Student: How does an antibody grip an exposed strand and loop where arginines sit among hydrophobic side chains? That is the problem posed by this ArsR family transcriptional regulator from Gammaproteobacteria.

Target: MELETVAKVLKELGHPVRLKVYKEITKAGYTGIPVGDIQAKVNIPASTLTHHISALVSAKLVKQRRVGRVLFCAIEYGALEAVIEYLTSECCINEQPTDQ

Starting Fv: VH: QVQLVQSGAEVKKPGSSVKVSCKASGGSVSEYEIGWVRQAPGQGLEWVGSVFELHGMRNYARKFQGRVTITADKSSNIAYMELTSLRFEDTAVYYCARADHQWETTTDPSNNDAMDVWGQGTTVTVSS VL: QSALTQPPSASGSPGQSVTISCTGTYNDPDLMNSVSWYQQHAGKVPKLMIFEVSKRASGVPDRFSGSKSGNTASLTVSGLQAEDEADYYCSSLGDDGNTYVFGGGTKLTVL

Predicted starting complex, target first:
């Protein structure tokens, strides 16, 4: 995962309300949650919620599915897992030996 | 490749019930919306109802409410449509069909309520 | 339980274009954003051609196109060929937004 992509994911998660939205979607997992149910749990205006969900989808953290009039949001773990791997990889590779 | 294979033709008396099966292969019946569409002889397509087991959704056309039950069994990978209190006008070919509501990673989610995979049809004849 | 109104028949000569209309009877034109078109040859199962007004299903040639204006959706078949002779059905969301309805169908004849 490229530095710019990692930075985008972290930037989008850095909003407290958006992080709360993300956590409600995470709790629903792979099955997903209707957008109306997210709105009820987070208690924000619909236009504000749409903005946050769009940012999460753009960062590939969330995916959407429409069934009739119901729009579902579900978690997409791949991008988050790659970010975690990026942040933790190469730990300590430049550490100087203190005792051999 | 997803395929839907339906149970065989049925001849029923008025007032009885019929249960048509729709077995999926190449995918899970619980992860798709499975719709049922019928076509009387020489007539057009008529939507009966659907089930989307993953989301706990069941919808029936008003004309059939109270007489139709549509279910999906994850373990057998079979969807069912049961129509009760059969009438002569229920004589038709009954199709099951999949609507594949794919998850989208873009900001423009697909509204794919359309039926892209169809079963071969099951002829139900209501005759005294 | 709304009707989608289609003409009962349409015709054209090979190489011509033909347009089939599908008009909703509801006062909510947004229900027509869900319009799909199906082709059915005699004795065969229906085949999805167009979904979401204008998107072609996989393997459908680009001479099949869809559009919408207000409560009327249209299927246009350009470069008409003999194998296009079939019944064509539109479908959309019903007025409750959770059920579906089909139009009455249009028999397309290639002259």
């Amino acid at each position: 995962m490229e530095l710019e992509t990692v930075a985008k994911v972290l930037k989008e998660l850095g909003h407290p309300v958006r992080l709360k939205v993300y956590k409600e979607i995470t709790k629903a997992g792979y099955t997903g949650i209707p957008v109306g149910d997210i709105q009820a749990k987070v208690n924000i205006p619909a236009s504000t919620l749409t903005h946050h969900i769009s940012a999460l989808v753009s960062a590939k953290l969330v995916k959407q599915r429409r069934v009739g009039r119901v729009l579902f949001c579900a978690i997409e773990y791949g991008a988050l897992e790659a970010v975690i791997e990026y942040l933790t990889s190469e730990c300590c590779i430049n550490e100087q030996p203190t005792d051999q | 490749q997803v395929q839907l294979v339906q149970s065989g033709a049925e001849v029923k008396k008025p007032g009885s019930s019929v249960k048509v099966s729709c077995k999926a292969s190449g995918g899970s019946v619980s992860e798709y919306e499975i719709g049922w569409v019928r076509q009387a002889p020489g007539q057009g397509l008529e939507w009966v109802g659907s089930v989307f087991e993953l989301h706990g959704m069941r919808n029936y056309a008003r004309k059939f409410q109270g007489r139709v039950t549509i279910t999906a069994d994850k373990s057998s990978n079979i969807a069912y449509m049961e129509l009760t209190s059969l009438r002569f006008e229920d004589t038709a070919v009954y199709y099951c069909a999949r609507a594949d509501h794919q998850w989208e990673t873009t900001t423009d989610p697909s509204n794919n309520d359309a039926m892209d995979v169809w079963g071969q049809g099951t002829t139900v004849t209501v005759s005294s | 339980q709304s009707a989608l109104t289609q003409p009962p028949s349409a015709s054209g000569s090979p190489g011509q274009s033909v347009t089939i209309s599908c008009t909703g009877t509801y006062n909510d034109p947004d229900l027509m954003n869900s319009v799909s078109w199906y082709q059915q040859h005699a004795g065969k199962v229906p085949k999805l051609m167009i979904f979401e007004v204008s998107k072609r299903a996989s393997g459908v040639p680009d001479r099949f196109s869809g559009s919408k204006s207000g409560n009327t959706a249209s299927l246009t078949v350009s470069g008409l060929q003999a194998e296009d002779e079939a019944d064509y059905y539109c479908s959309s969301l019903g007025d409750d937004g959770n059920t579906y309805v089909f139009g009455g169908g249009t028999k397309l004849t290639v002259l």

Tutor: The structures and outcomes here are all computed predictions, not measurements. HC and LC mark the antibody's heavy and light chains, numbered sequentially; unmarked residues are the target's. Each candidate is built on, and compared with, the reference: the best design so far.

Student: Take tyrosine in place of LC Gly97, whose backbone hydrogen-bonds to that of Arg69.

Tutor: Predicted binding is sharply reduced, and no reliable pose emerges. The loop may need glycine's small size or flexibility.

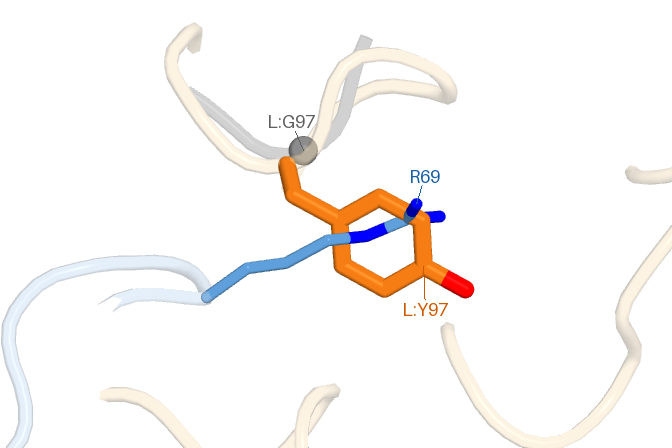
Tyrosine (orange) in place of LC Gly97 (gray), with target Arg69 (blue). Throughout, dashed lines are the polar contacts of just the one model drawn; a bond that most other predictions lack is treated as absent in the text.

Student: What about tryptophan in place of HC Phe52, which touches Arg65 and Val67, plus methionine in place of HC Trp103, which lies against Lys63 through Arg65, Phe72 and Ala74?

Tutor: Together they greatly reduce predicted binding. Without a dependable pose, I cannot separate possible crowding from loss of the broad ring.

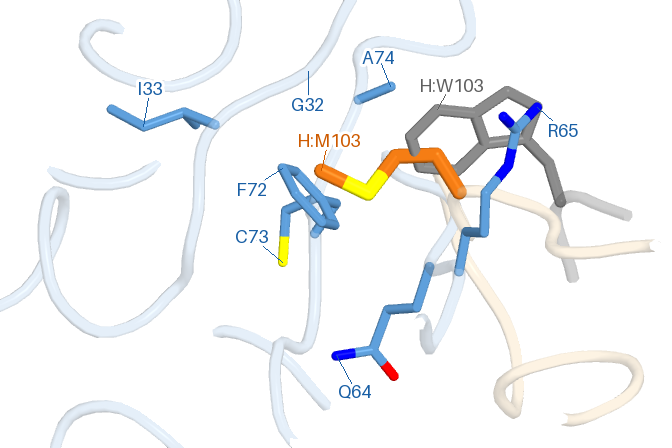
Methionine in place of HC Trp103, near Arg65, Phe72 and Ala74.

Student: HC His101 contacts Val67 and hydrogen-bonds with Arg65 and the Arg66 backbone; LC Leu31 grazes Arg69. Suppose we put glutamate in place of HC His101 and aspartate in place of LC Leu31?

Tutor: Predicted binding is much reduced, with no trustworthy pose. Adding acids near arginines is apparently not enough.

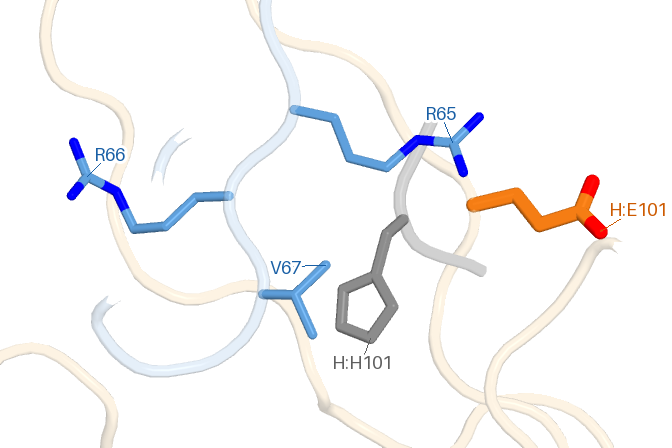
Glutamate in place of HC His101, beside Arg65, Arg66 and Val67.

Student: And that same glutamate with isoleucine in place of HC Glu104, which pairs backbones with Gln64?

Tutor: Again predicted binding is strongly reduced and the pose uncertain. Suspicion falls on the shared histidine loss, though neither candidate isolates it.

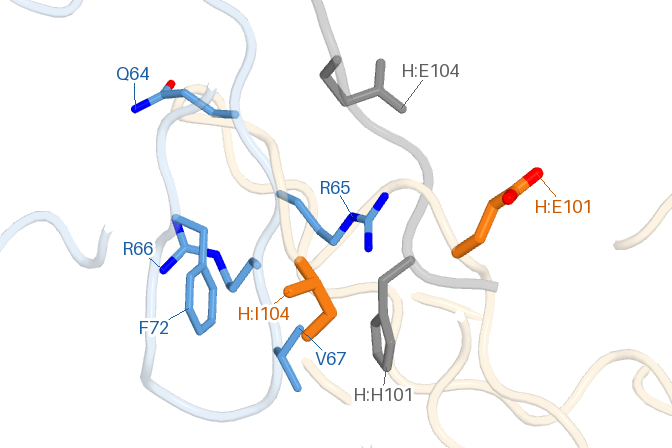
Glutamate and isoleucine in place of HC His101 and HC Glu104, near Gln64 through Val67.

Student: What does isoleucine in place of HC Ser28 do? The serine has no stable target contact.

Tutor: It improves predicted binding and joins the reference. Isoleucine makes no lasting contact either, so the contacts leave this unexplained.

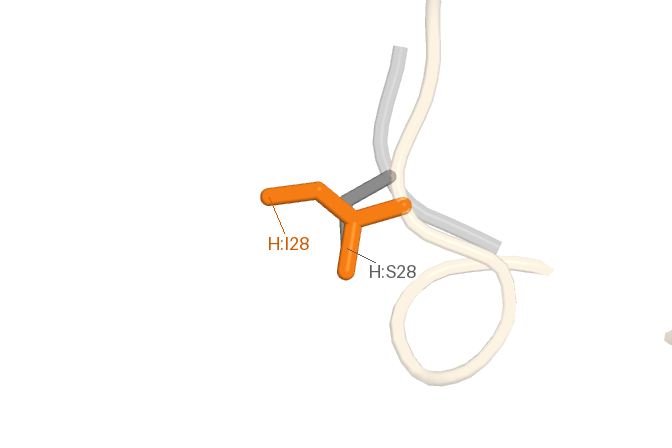
Isoleucine in place of HC Ser28.

Student: Consider proline in place of HC Gln102, which brushes Gln64 and Arg65, with tyrosine in place of HC Asn111, which rests on Arg66.

Tutor: Predicted binding is improved, and both carry forward. Proline remains peripheral, while tyrosine spans Arg66, Gly68 and Arg69, and HC Asp108 gains a backbone hydrogen bond to Gln64. Plausibly the ring covers the target's loop while proline stiffens the antibody's, but their contributions are not separated.

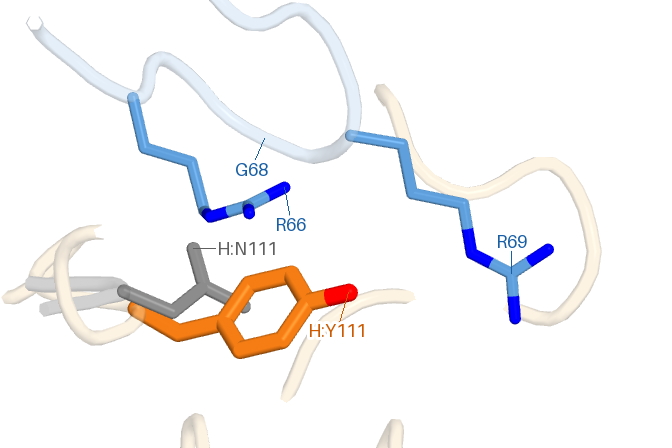
Tyrosine in place of HC Asn111, with Arg66, Gly68 and Arg69.

Student: HC Trp103 now also reaches Thr31 and Cys73, and HC Asp108 salt-bridges Arg66. What about phenylalanine in place of HC Trp103 and asparagine in place of HC Asp108?

Tutor: That pair reduces predicted binding severely, leaving no reliable pose. The smaller ring, the lost charge, or both could be responsible.

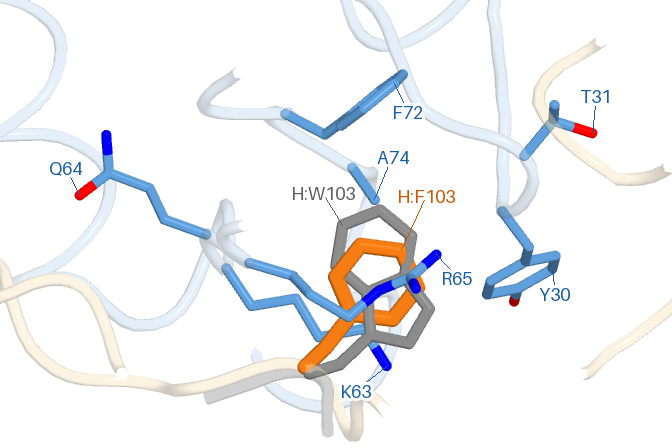
Phenylalanine in place of HC Trp103, near Thr31, Arg65 and Phe72.

Student: Take leucine in place of HC Thr105, which skims Val57, Lys60, Lys63 and Glu76, and arginine in place of HC Tyr111, which covers Arg66, Gly68 and Arg69.

Tutor: Predicted binding is greatly reduced. The pose is unresolved, though an arginine facing two others might well be repelled.

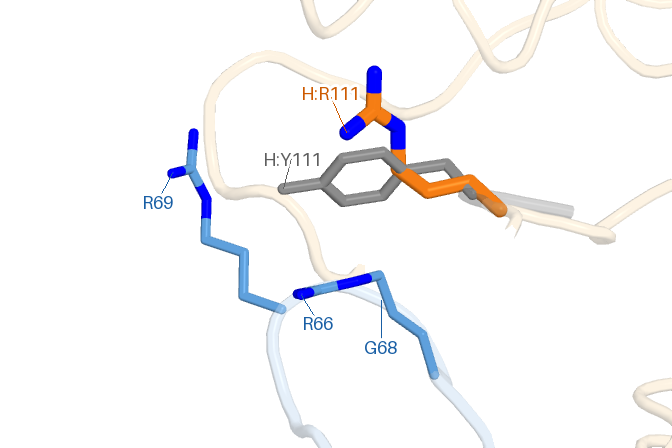
Arginine in place of HC Tyr111, with Arg66, Gly68 and Arg69.

Student: How about tyrosine in place of HC His101, against Arg65 through Val67, plus aspartate in place of the lightly touching HC Thr105?

Tutor: These substitutions sharply reduce predicted binding. Tyrosine keeps the backbone bond to Arg65 but loses the hydrogen bond to Arg66, and aspartate sits near the like-charged Glu76. Either could hurt, and HC Tyr111 also loses Gly68 and Arg69.

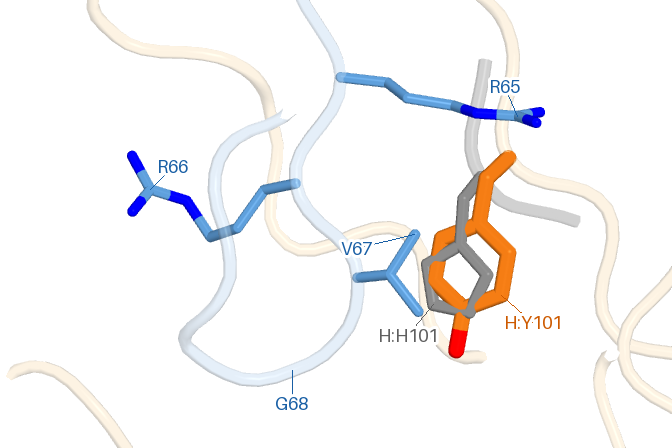
Tyrosine in place of HC His101, beside Arg65 through Gly68.

Student: And phenylalanine in place of the broadly packed HC Trp103, with arginine in place of HC Thr105, near Lys60 and Lys63?

Tutor: Predicted binding is much reduced, without a credible pose. Phenylalanine may cover too little, or the lysines may repel arginine.

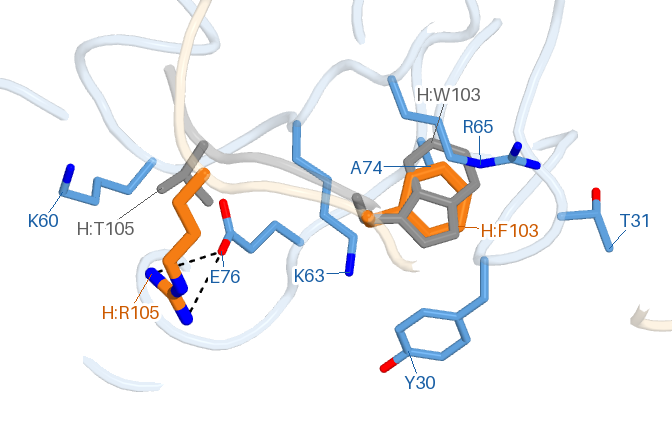
Phenylalanine and arginine in place of HC Trp103 and HC Thr105, near Lys60, Lys63 and Arg65.

Student: What of leucine in place of HC Pro102, which only brushes Gln64 and Arg65?

Tutor: Predicted binding is reduced. Leucine touches just as lightly, but HC His55 loses Thr31, HC Tyr111 loses Gly68, and HC Asp108 loses its Gln64 bond. Proline probably helps by shaping the loop.

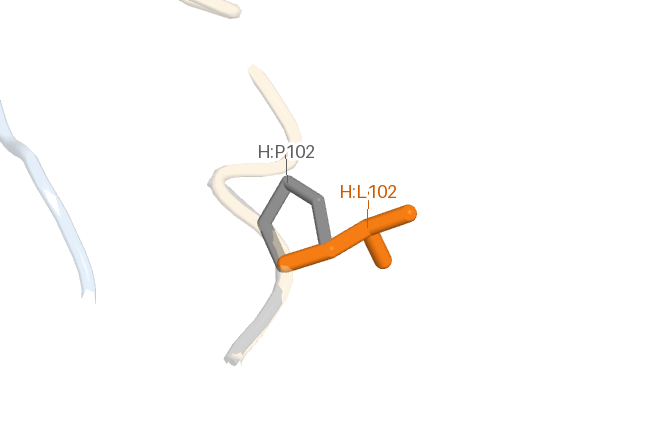
Leucine in place of HC Pro102.

Student: Suppose the only substitution is lysine in place of HC His101, the partner of Arg65 through Val67?

Tutor: It strongly reduces predicted binding. The Arg65 and Val67 contacts survive, but the bond to the Arg66 backbone disappears, as with tyrosine. Histidine's hydrogen-bonding geometry may be what all three replacements lack.

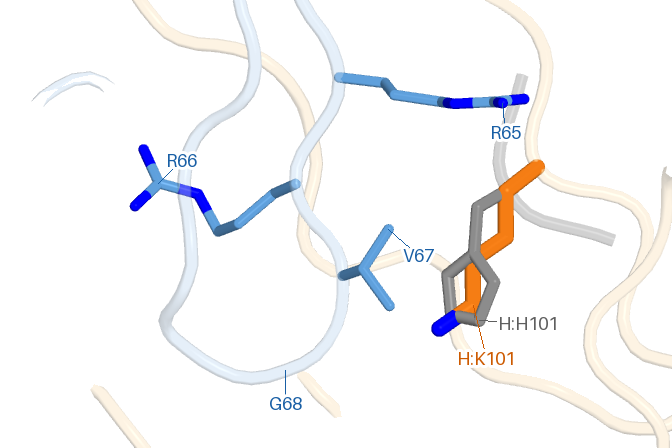
Lysine in place of HC His101, beside Arg65 through Gly68.

Student: Consider lysine in place of HC Ala99 and threonine in place of LC Tyr100. Neither original touches the target consistently.

Tutor: Predicted binding is improved, so both enter the reference. Neither newcomer makes steady contact, and HC Asp113 loses its hydrogen bond to Gly68. The contacts do not account for the gain.

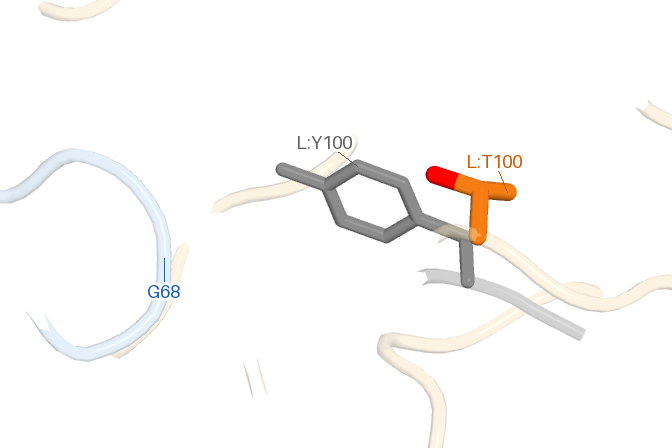
Threonine in place of LC Tyr100, with Gly68.

Student: What about phenylalanine in place of HC Leu54, which grazes Thr31 and Arg65?

Tutor: Predicted binding is essentially unchanged, and the reference stands. The ring rests on Thr31, whose backbone now bonds to HC His55, but lost packing, including on Cys73 and Arg69, may offset that.

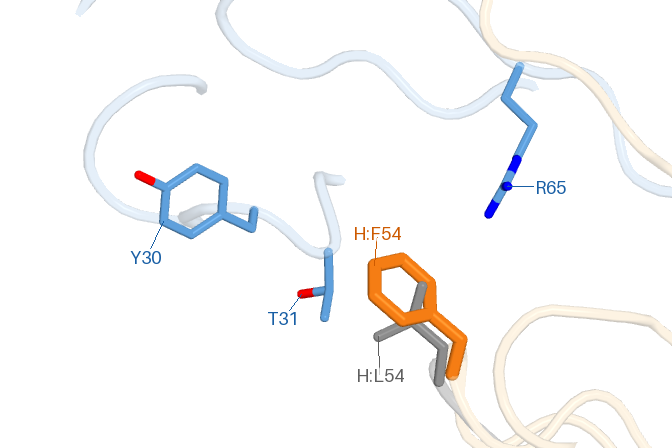
Phenylalanine in place of HC Leu54, near Tyr30, Thr31 and Arg65.

Student: And tyrosine in place of HC Leu54, at that same edge?

Tutor: That leaves predicted binding about unchanged too, so leucine stays. Tyrosine meets Thr31 and hydrogen-bonds to the Tyr30 backbone, while HC Trp103 loses Cys73 and HC Tyr111 loses Arg69. It looks like another even trade.

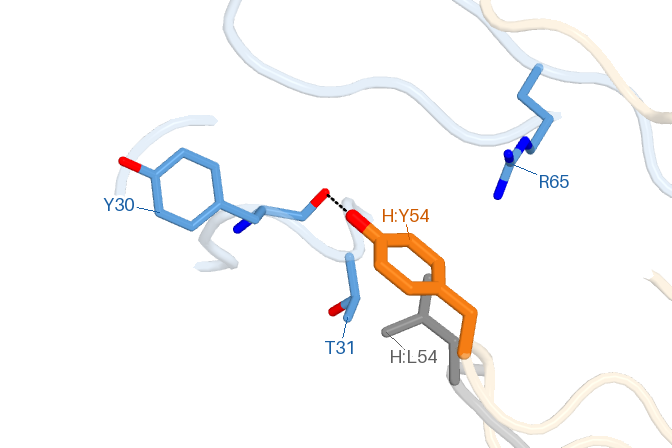
Tyrosine in place of HC Leu54, near Tyr30, Thr31 and Arg65.

Student: How does aspartate fare in place of HC Glu31, which scarcely reaches Arg65?

Tutor: Predicted binding is effectively unchanged, and glutamate stays. The charge and faint contact persist, so length seems unimportant here.

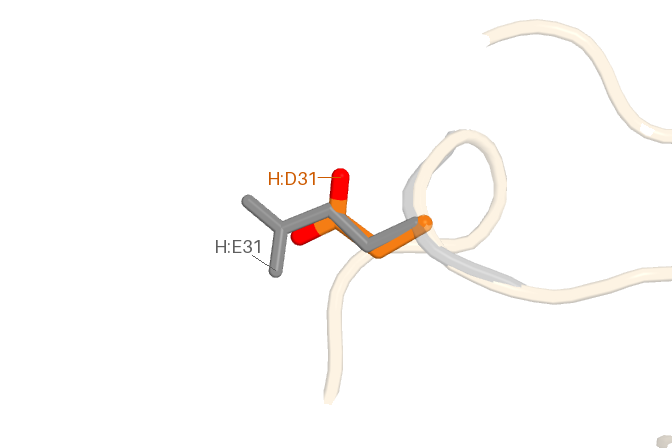
Aspartate in place of HC Glu31.

Student: HC His55 touches Thr31 and Phe72 and hydrogen-bonds to Arg65; HC Pro109 touches Gln64 and Leu71, its backbone bonding to Arg66. What about lysine in place of HC His55 and serine in place of HC Pro109?

Tutor: Predicted binding is greatly reduced. Lysine keeps Phe72 and bonds to the Thr31 backbone, but brings positive charge near Arg65. Serine merely grazes Arg66, and HC Asp108 loses its Gln64 bond and Arg66 salt bridge. Repulsion and a loosened loop could both contribute.

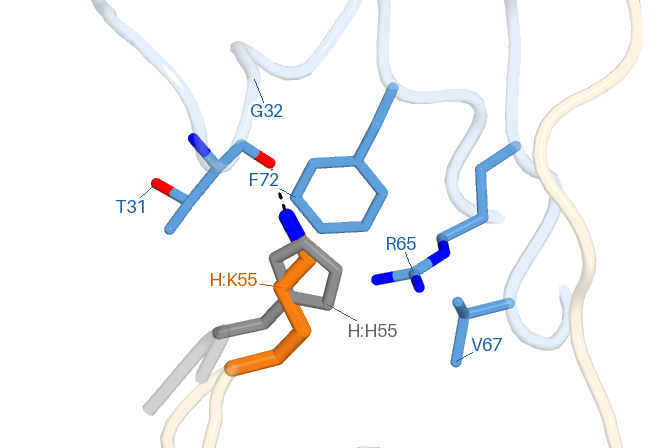
Lysine in place of HC His55, near Thr31, Arg65 and Phe72.

Student: Which design comes out best?

Tutor: The one carrying HC Ile28, HC Lys99, HC Pro102, HC Tyr111 and LC Thr100. Its predicted binding is greatly improved over the start, and its interface is confidently modelled.

Final Fv: VH: QVQLVQSGAEVKKPGSSVKVSCKASGGIVSEYEIGWVRQAPGQGLEWVGSVFELHGMRNYARKFQGRVTITADKSSNIAYMELTSLRFEDTAVYYCARKDHPWETTTDPSYNDAMDVWGQGTTVTVSS VL: QSALTQPPSASGSPGQSVTISCTGTYNDPDLMNSVSWYQQHAGKVPKLMIFEVSKRASGVPDRFSGSKSGNTASLTVSGLQAEDEADYYCSSLGDDGNTTVFGGGTKLTVL

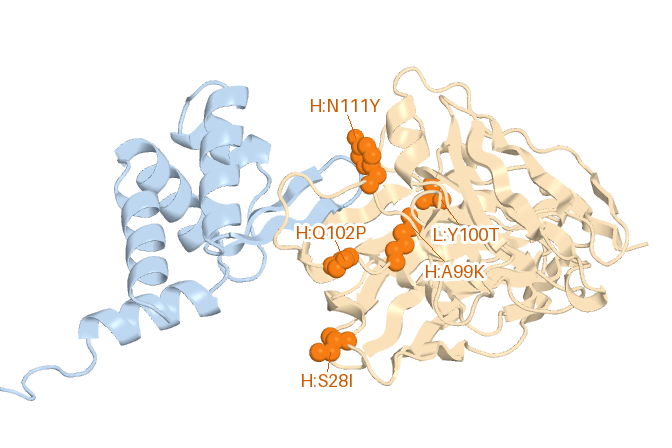
The final complex, with the target pale blue, the antibody pale orange and substituted side chains as orange spheres.

Student: So what does this target want from a binder?

Tutor: The predictions favor rings laid along the stretch from Lys63 to Arg69, secured by backbone hydrogen bonds. HC His101 bonds to the strand, HC Trp103 supplies broad packing, and HC Tyr111 covers the loop, where LC Gly97 pairs with Arg69. HC His55 and HC Met57 cover Phe72, while HC Pro102 and HC Pro109 probably hold the antibody's long loop in shape. Acids at HC Asp108 and LC Asp28 meet Arg66 and Arg69, respectively.

Single substitutions support keeping HC His101, HC Pro102 and LC Gly97; the other preferences rest on paired changes or contacts alone. The predictions argue against shrinking the tryptophan, replacing that glycine with something bulky, or setting like charges together, and extra contacts around Thr31 bring no clear gain.